# Fitting a nanobody to a helix and a strand edge

This site on a DUF5615 domain-containing protein from Planctomycetota poses a mixed chemical problem. A helix bearing both greasy and polar side chains lies beside an arginine-rich strand, and a binder must shield them from water without stranding a charge or a hydrogen-bonding group.

Target sequence: MRFIVDQPVSRKIARILRDAGHDAVHAAELGLATAADEGILDHASRDDRIIITQDADFGTLLAFSNRQYPSVILFRMTNGDPLVQGEILMSILDTVRPSLDAGAIVVIGDRMVRLRRLPIRKPRK

Starting nanobody: QVQLQESGGGLVQAGGSLRLSCAASGTILGINSSGWYRQAPGKERELVAGITPNGITIYADSVKGRFTISRDNAKNTVYLQMNSLKPEDTAVYYCAVRVIRYSSGIPRHDYWGQGTQVTVSS

Predicted structure:
């Protein structure tokens, strides 16, 4: 799978993914360390990468743009230890992969993982 | 040979509850990821709930707070408790197990049950 790890997330997450055989880059490696969320989203879309982030604003951006891609993995954990984050990510990745390939937001929380398919359907008026 | 036997489906009124069971043989659920998928007519099969070997649970947002996945390792069985059922939950529900093959580093063979119909009437 192909990933871009957003700046606030540790470079170790990209390394863990690469060690597992995935194509993962950190935003700093692409000169995107200070890019706005829209810039990260546009790059990920052009380069067919799943975004890994801690910024809930990506979900909002995808909802407003009615996008199916890119897929997003969002860390919403109180424990920010990248080894813990990486362990949980690697444990769920096979289960959520079909949804990530089809377009989804995966939220990794303290108690459970949540999955929402993209595009996010707006409530009917 | 891996076999998954689903039970617990049926017809229920909106607001009701059902509990699905999936008994596995030929694989150990405690060392593989397993879960429940559903497919409504004219729609793609979607993940409803999953559980990893280390007990991490995954839920579709459409069922969060209403459905609970659990696993009994002694009985090699995975369950889906479905509460506050809605007509949009109507689908065939499938149990699935993902067996990982370490020698290739590539996932894996997915095994599927036959499916059990859940129909929620309003």
């Amino acid at each position: 799978m192909r990933f871009i790890v957003d700046q606030p997330v540790s470079r170790k997450i990209a390394r863990i993914l690469r060690d597992a055989g995935h194509d993962a880059v950190h935003a700093a490696e692409l000169g995107l360390a200070t890019a706005a969320d829209e810039g990260i989203l546009d790059h990920a879309s052009r380069d067919d990468r799943i975004i890994i982030t801690q910024d809930a604003d990506f979900g909002t951006l995808l909802a407003f743009s009615n996008r199916q891609y890119p897929s997003v993995i969002l860390f919403r954990m109180t424990n920010g230890d990248p080894l813990v984050q990486g362990e949980i990510l690697m444990s769920i990745l096979d289960t959520v992969r079909p949804s990530l390939d089809a377009g989804a937001i995966v939220v990794i929380g303290d108690r459970m993982v949540r999955l929402r398919r993209l595009p996010i359907r707006k409530p009917r008026k | 040979q891996v076999q998954l036997q689903e039970s617990g489906g049926g017809l229920v009124q909106a607001g009701g509850s059902l509990r699905l069971s999936c008994a596995a043989s030929g694989t150990i659920l405690g060392i593989n990821s397993s879960g429940w998928y559903r497919q409504a007519p004219g729609k793609e099969r979607e993940l409803v709930a999953g559980i990893t070997p280390n007990g991490i649970t995954i839920y579709a947002d459409s069922v969060k707070g209403r459905f609970t996945i659990s696993r009994d390792n002694a009985k090699n069985t995975v369950y889906l408790q479905m509460n506050s059922l809605k007509p949009e939950d109507t689908a065939v529900y499938y149990c699935a197990v993902r067996v990982i093959r370490y020698s290739s580093g590539i996932p894996r063979h997915d095994y599927w049950g036959q499916g059990t119909q859940v129909t929620v009437s309003s």

Every structure and outcome here is a model's prediction, not an experimental result. Residues are numbered sequentially along each chain, not by an antibody scheme.

At the start, binder T57, Y59 and D61 form backbone hydrogen bonds with target V113 and L115 on the strand. Binder T52, I56 and I58, all in CDR2, gather around target I92 on the helix, while R98 in CDR3 meets target D94.

## H109->T

Which way does H109->T shift predicted affinity? Neither way; it is likely unchanged. Neither side chain makes lasting target contact from this CDR3 position, and H109 stays.

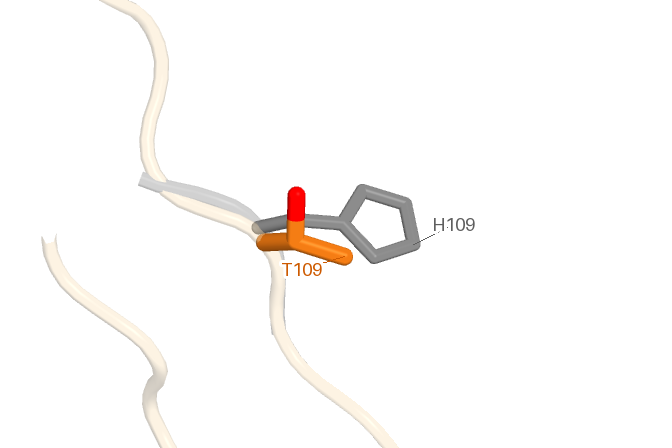
H109->T, with no target residue near enough to draw; close-ups show the old side chain gray, the new one orange and target residues blue. Throughout, dashed lines are the polar contacts of just the one model drawn; a bond that most other predictions lack is treated as absent in the text.

## S33->T

Does S33->T make a better, worse or equivalent binder? Equivalent, as modelled. Serine in CDR1 grazes target S91 and T95, whereas threonine rests against T95. CDR2 gains contacts with target R111 but loses some with I92, perhaps an even trade. The swap is dropped.

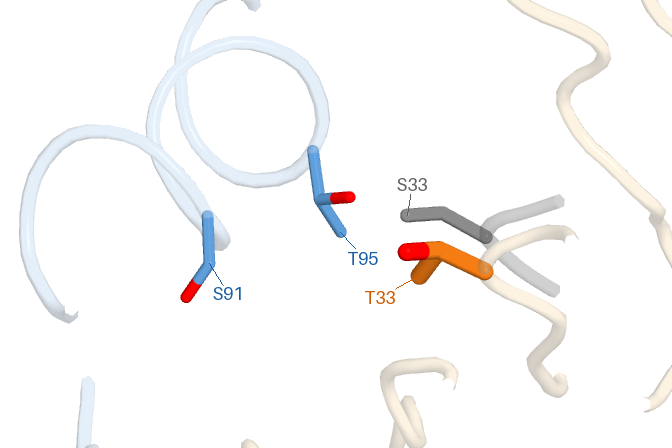
S33->T beside target S91 and T95.

## T52->I, N54->G, R98->Y

Is the mutant with T52->I, N54->G and R98->Y predicted to be better? No, far worse. The original residues meet target I92, S91 (faintly) and D94, respectively. The mutant cannot be placed reliably, so no single swap can be blamed, and none is kept.

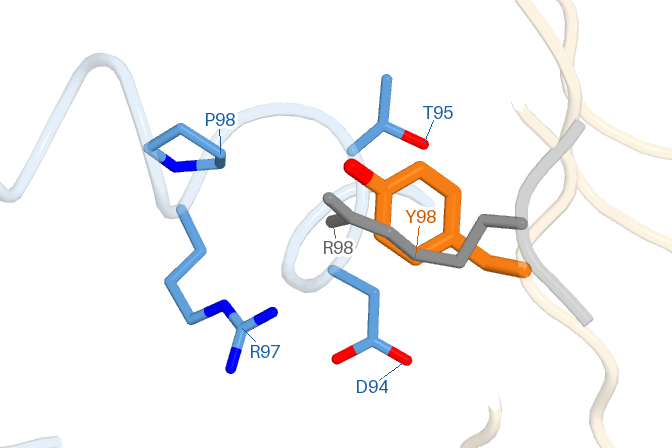
R98->Y with target D94, T95, R97 and P98.

## T52->V

What is the expected outcome of T52->V? Probably improved binding. Valine keeps threonine's branched shape but replaces its hydroxyl with a methyl, which plausibly suits the greasy target I92. It retains that contact and adds target S91, to which binder N54 now forms a hydrogen bond. This becomes the best design so far.

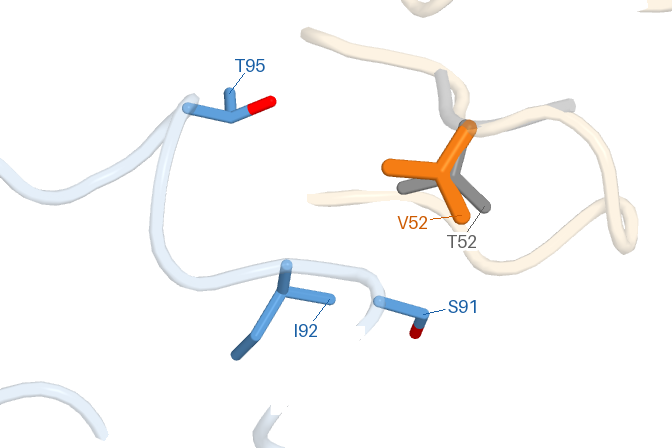
T52->V with target S91, I92 and T95.

## I58->R

Does I58->R leave binding unchanged? No, predicted binding falls sharply. Isoleucine nestles among target I92, T95, V96 and V113, and with arginine no dependable binding arrangement emerges. Burying a long, charged side chain in this largely nonpolar patch is probably too costly. I58 stays.

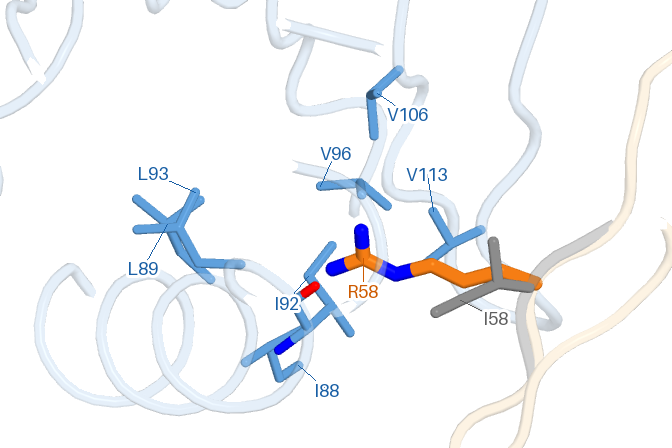
I58->R laid onto the earlier design's pose, among target residues including I92, V96 and V113.

## V52->L, G105->D, R108->Y

Does the mutant with V52->L, G105->D and R108->Y hold on more tightly? Seemingly not; its predicted grip loosens greatly. Beforehand, V52 lies against target S91 and I92, while in CDR3 G105 has no stable contact and R108 skims target D94 and R97. Leucine may crowd the helix, but the mutant's placement is too uncertain to tell. All are discarded.

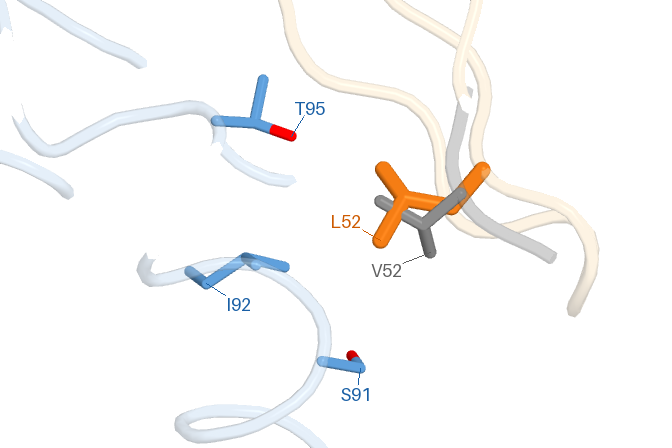
V52->L with target S91, I92 and T95.

## S33->D, I58->M, R98->K

In which direction do S33->D, I58->M and R98->K move affinity? In neither; it is predicted to stay similar. Methionine preserves contact with target I92, T95 and V113 but not V96, suggesting that another greasy side chain can serve. Aspartate brings a like charge near target D94, which lysine only brushes, much as arginine does. Binder L47 gains target L115, and V52 loses target S91. Nothing is carried forward.

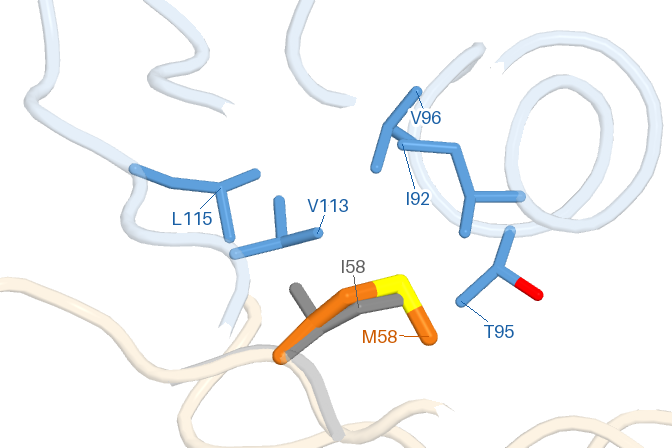
I58->M with target I92, T95, V96, V113 and L115.

## I100->Y

Is the I100->Y mutant better, worse or equivalent? It is computed to be equivalent. Isoleucine in CDR3 has no regular partner, whereas tyrosine hydrogen-bonds to target D94. Binder V52 slips off target S91, possibly offsetting the gain. The best design so far stands.

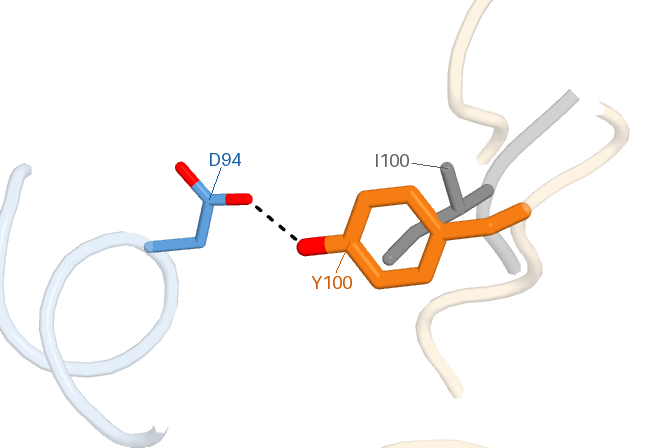
I100->Y beside target D94.

## I58->R, R98->E, I106->L

Do I58->R, R98->E and I106->L give a better binder? No, one predicted to be far worse, with no trustworthy placement. Binder R98 and I106 have only glancing contacts to lose, while I58 sits between helix and strand. Glutamate might repel target D94, but I58->R alone already causes a loss this large. None is retained.

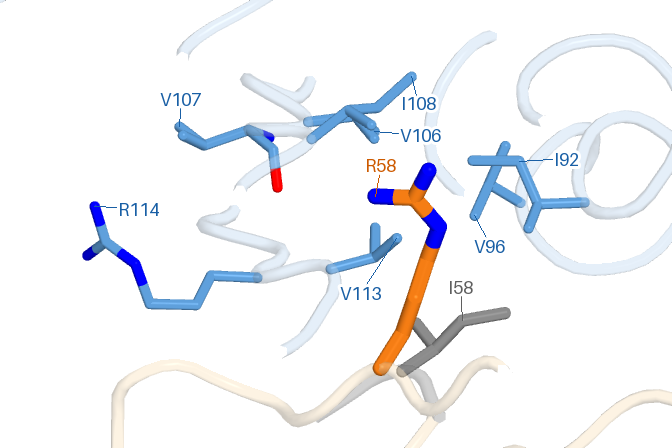
I58->R overlaid on the earlier design's pose, near target residues including I92, V96 and V113.

## T57->L

What should be expected from T57->L? Probably unchanged binding. Both residues hydrogen-bond to target V113 through the backbone, which likely explains why this side-chain change matters little. T57 remains.

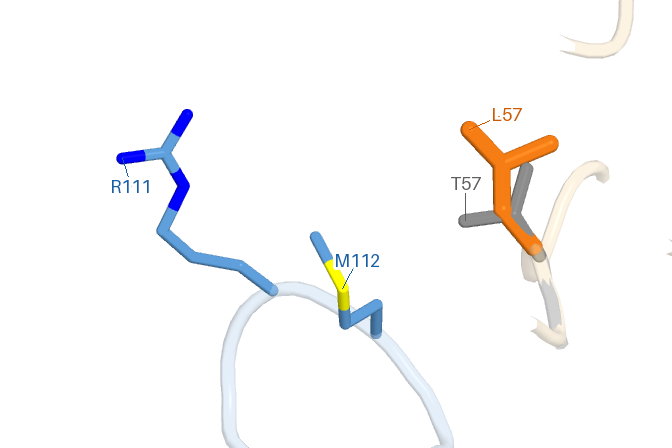
T57->L with target R111 and M112.

## R108->I

Is binding the same after R108->I? Yes, about the same in the prediction. Arginine skims target D94 and R97, while isoleucine makes no lasting contact, and binder V52 loses target S91. This arginine seems dispensable, but the swap is not adopted.

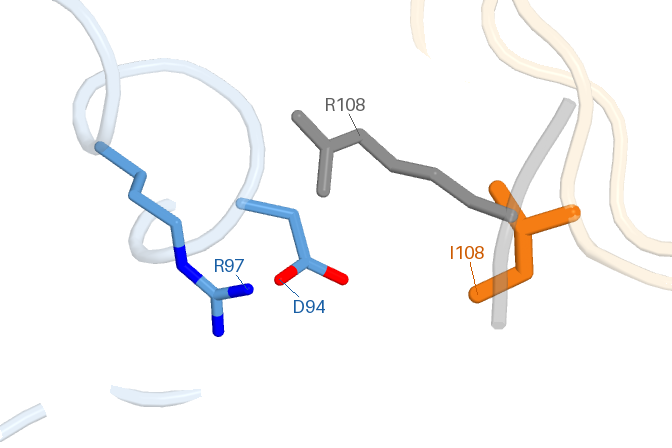
R108->I with target D94 and R97.

## Y59->F

Does Y59->F tighten the hold on the target? Seemingly not; the modelled grip stays similar. Both residues lean on target M112 and form backbone hydrogen bonds with V113 and L115, so the hydroxyl appears unnecessary. Y59 stays.

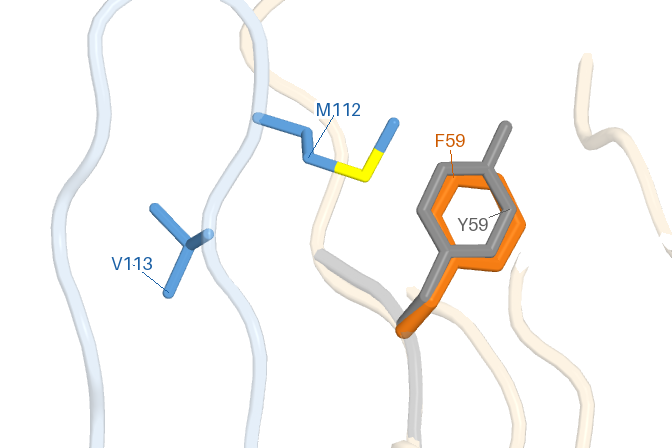
Y59->F with target M112 and V113.

## N54->H

Which way does N54->H push predicted affinity? Downward. Asparagine hydrogen-bonds to target S91, whereas histidine finds no steady partner. Its bulkier ring probably cannot reproduce the amide's geometry, and N54 is kept.

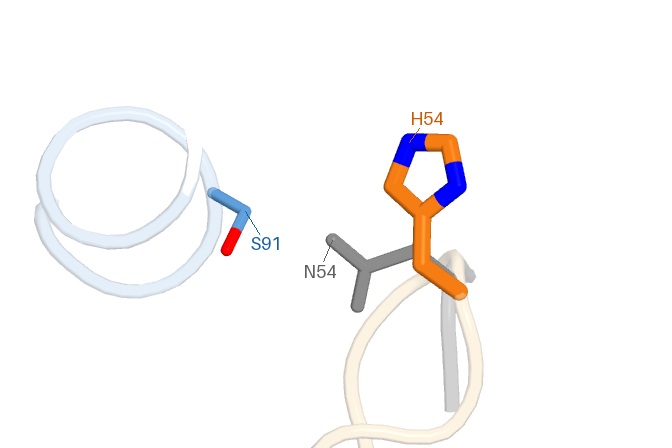
N54->H beside target S91.

## I58->M, Y59->Q, R108->L

Is the binder better, worse or equivalent with I58->M, Y59->Q and R108->L? Far worse, as modelled. Methionine lacks the contact with target V96 and leucine has no stable partner, but glutamine keeps target M112 and the backbone bonds. Binder V52 and K64 lose target S91 and M112, respectively, while L47 gains target L115.

These shifts hardly explain so large a drop. Because earlier mutants tolerate I58->M and R108->I, suspicion falls on the lost ring at binder position 59, without proof. The swaps are dropped.

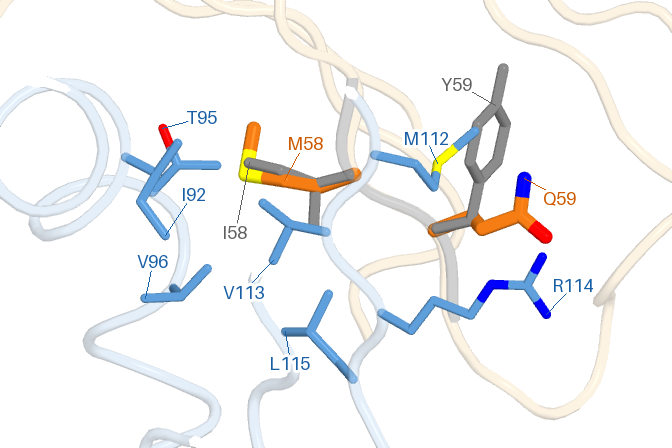
I58->M and Y59->Q with target residues including I92, V96, M112 and V113.

## I31->P, I100->Y, S103->G

Is the mutant with I31->P, I100->Y and S103->G the better binder? Yes, predicted better. Unlike isoleucine, tyrosine both hydrogen-bonds to target D94 and lies against it. Binder positions 31 in CDR1 and 103 in CDR3 have no lasting target contact before or after.

Since I100->Y alone is neutral, rigid proline or flexible glycine may help by reshaping the loops, though their shares are unknown. All three swaps join V52 in the best design so far.

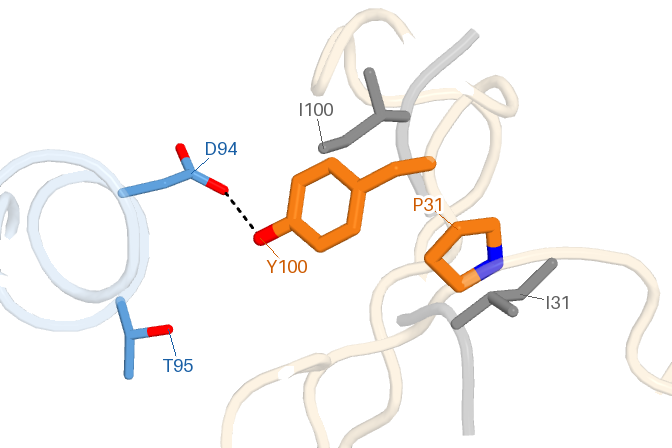
I100->Y and I31->P with target D94 and T95.

## T57->V, I58->N, Y59->V

What is the expected result of T57->V, I58->N and Y59->V? Probably much diminished binding. The nanobody sits differently: neither valine keeps the bonds to the target strand, and asparagine merely grazes target T95 instead of filling the greasy patch. A polar residue at 58 and a missing ring at 59 may both contribute. None is kept.

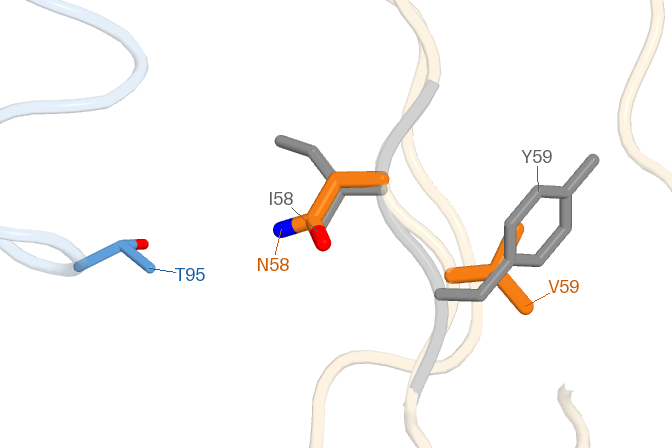
I58->N and Y59->V near target T95, with the old binder laid onto the new pose.

## N54->T, I56->L, Y59->W

Do N54->T, I56->L and Y59->W leave binding unchanged? No, computed binding drops steeply. Threonine loses the hydrogen bond to target S91, and leucine trades target I88 for M112 and V113. Tryptophan preserves the strand contacts, but binder Y100 no longer rests against target D94. A weaker hold on the helix is a plausible cause, and the set is rejected.

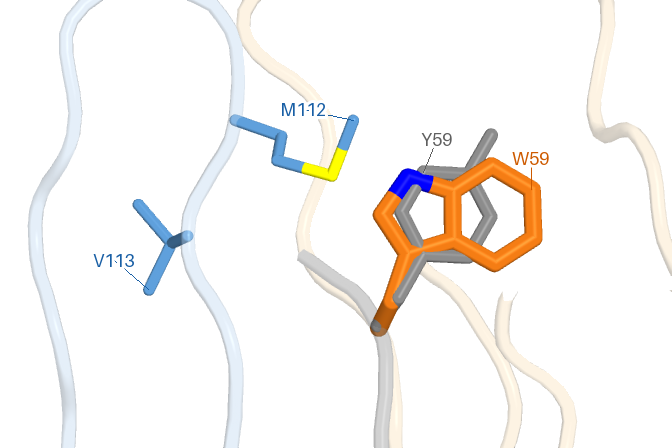
Y59->W with target M112 and V113.

## Y100->R

Does the Y100->R mutant hold on more tightly? Seemingly not; its predicted grip loosens. A salt bridge to target D94 replaces tyrosine's hydrogen bond and close fit, but binder R98 loses its own bridge to that residue. The arginines probably compete for one carboxylate. Y100 stays.

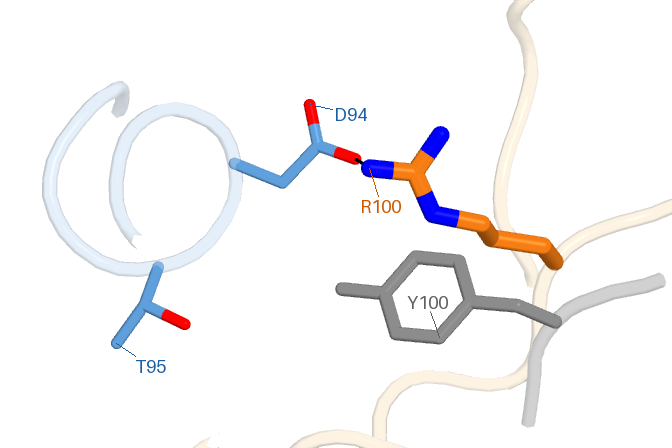
Y100->R with target D94 and T95.

## The final design

The overall best carries I31->P, T52->V, I100->Y and S103->G, and is predicted to bind far better than the start, with a confidently modelled interface.

Final sequence: QVQLQESGGGLVQAGGSLRLSCAASGTILGPNSSGWYRQAPGKERELVAGIVPNGITIYADSVKGRFTISRDNAKNTVYLQMNSLKPEDTAVYYCAVRVYRYGSGIPRHDYWGQGTQVTVSS

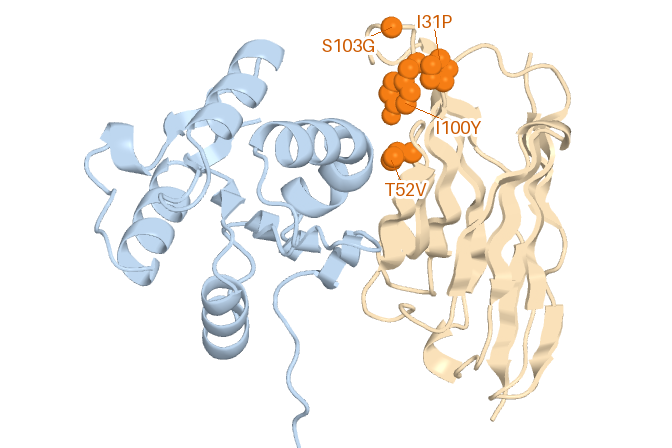
The final complex, target pale blue and binder pale orange, with side chains that differ from the start as orange spheres.

## What this target wants

Along the target strand, the predictions favor backbone pairing by binder T57, Y59 and D61. Position 57 accepts leucine, while 59 does well with tyrosine or phenylalanine against target M112. Binder E44 and D61 add salt bridges to target R117 and R114.

Toward the helix, they favor greasy side chains: isoleucine at binder 58 (methionine appears tolerable), valine at 52 against target I92, and I56 against target I88. The polar partners are binder N54 for target S91, and binder R98 and Y100 for target D94, with the tyrosine showing a gain only in the mutant that also carries P31 and G103.

The predictions argue against arginine at binder 58, histidine at 54 and a competing arginine at 100. Larger residues at 52, asparagine at 58 and nonaromatic residues at 59 also look risky, though that evidence comes only from combined swaps.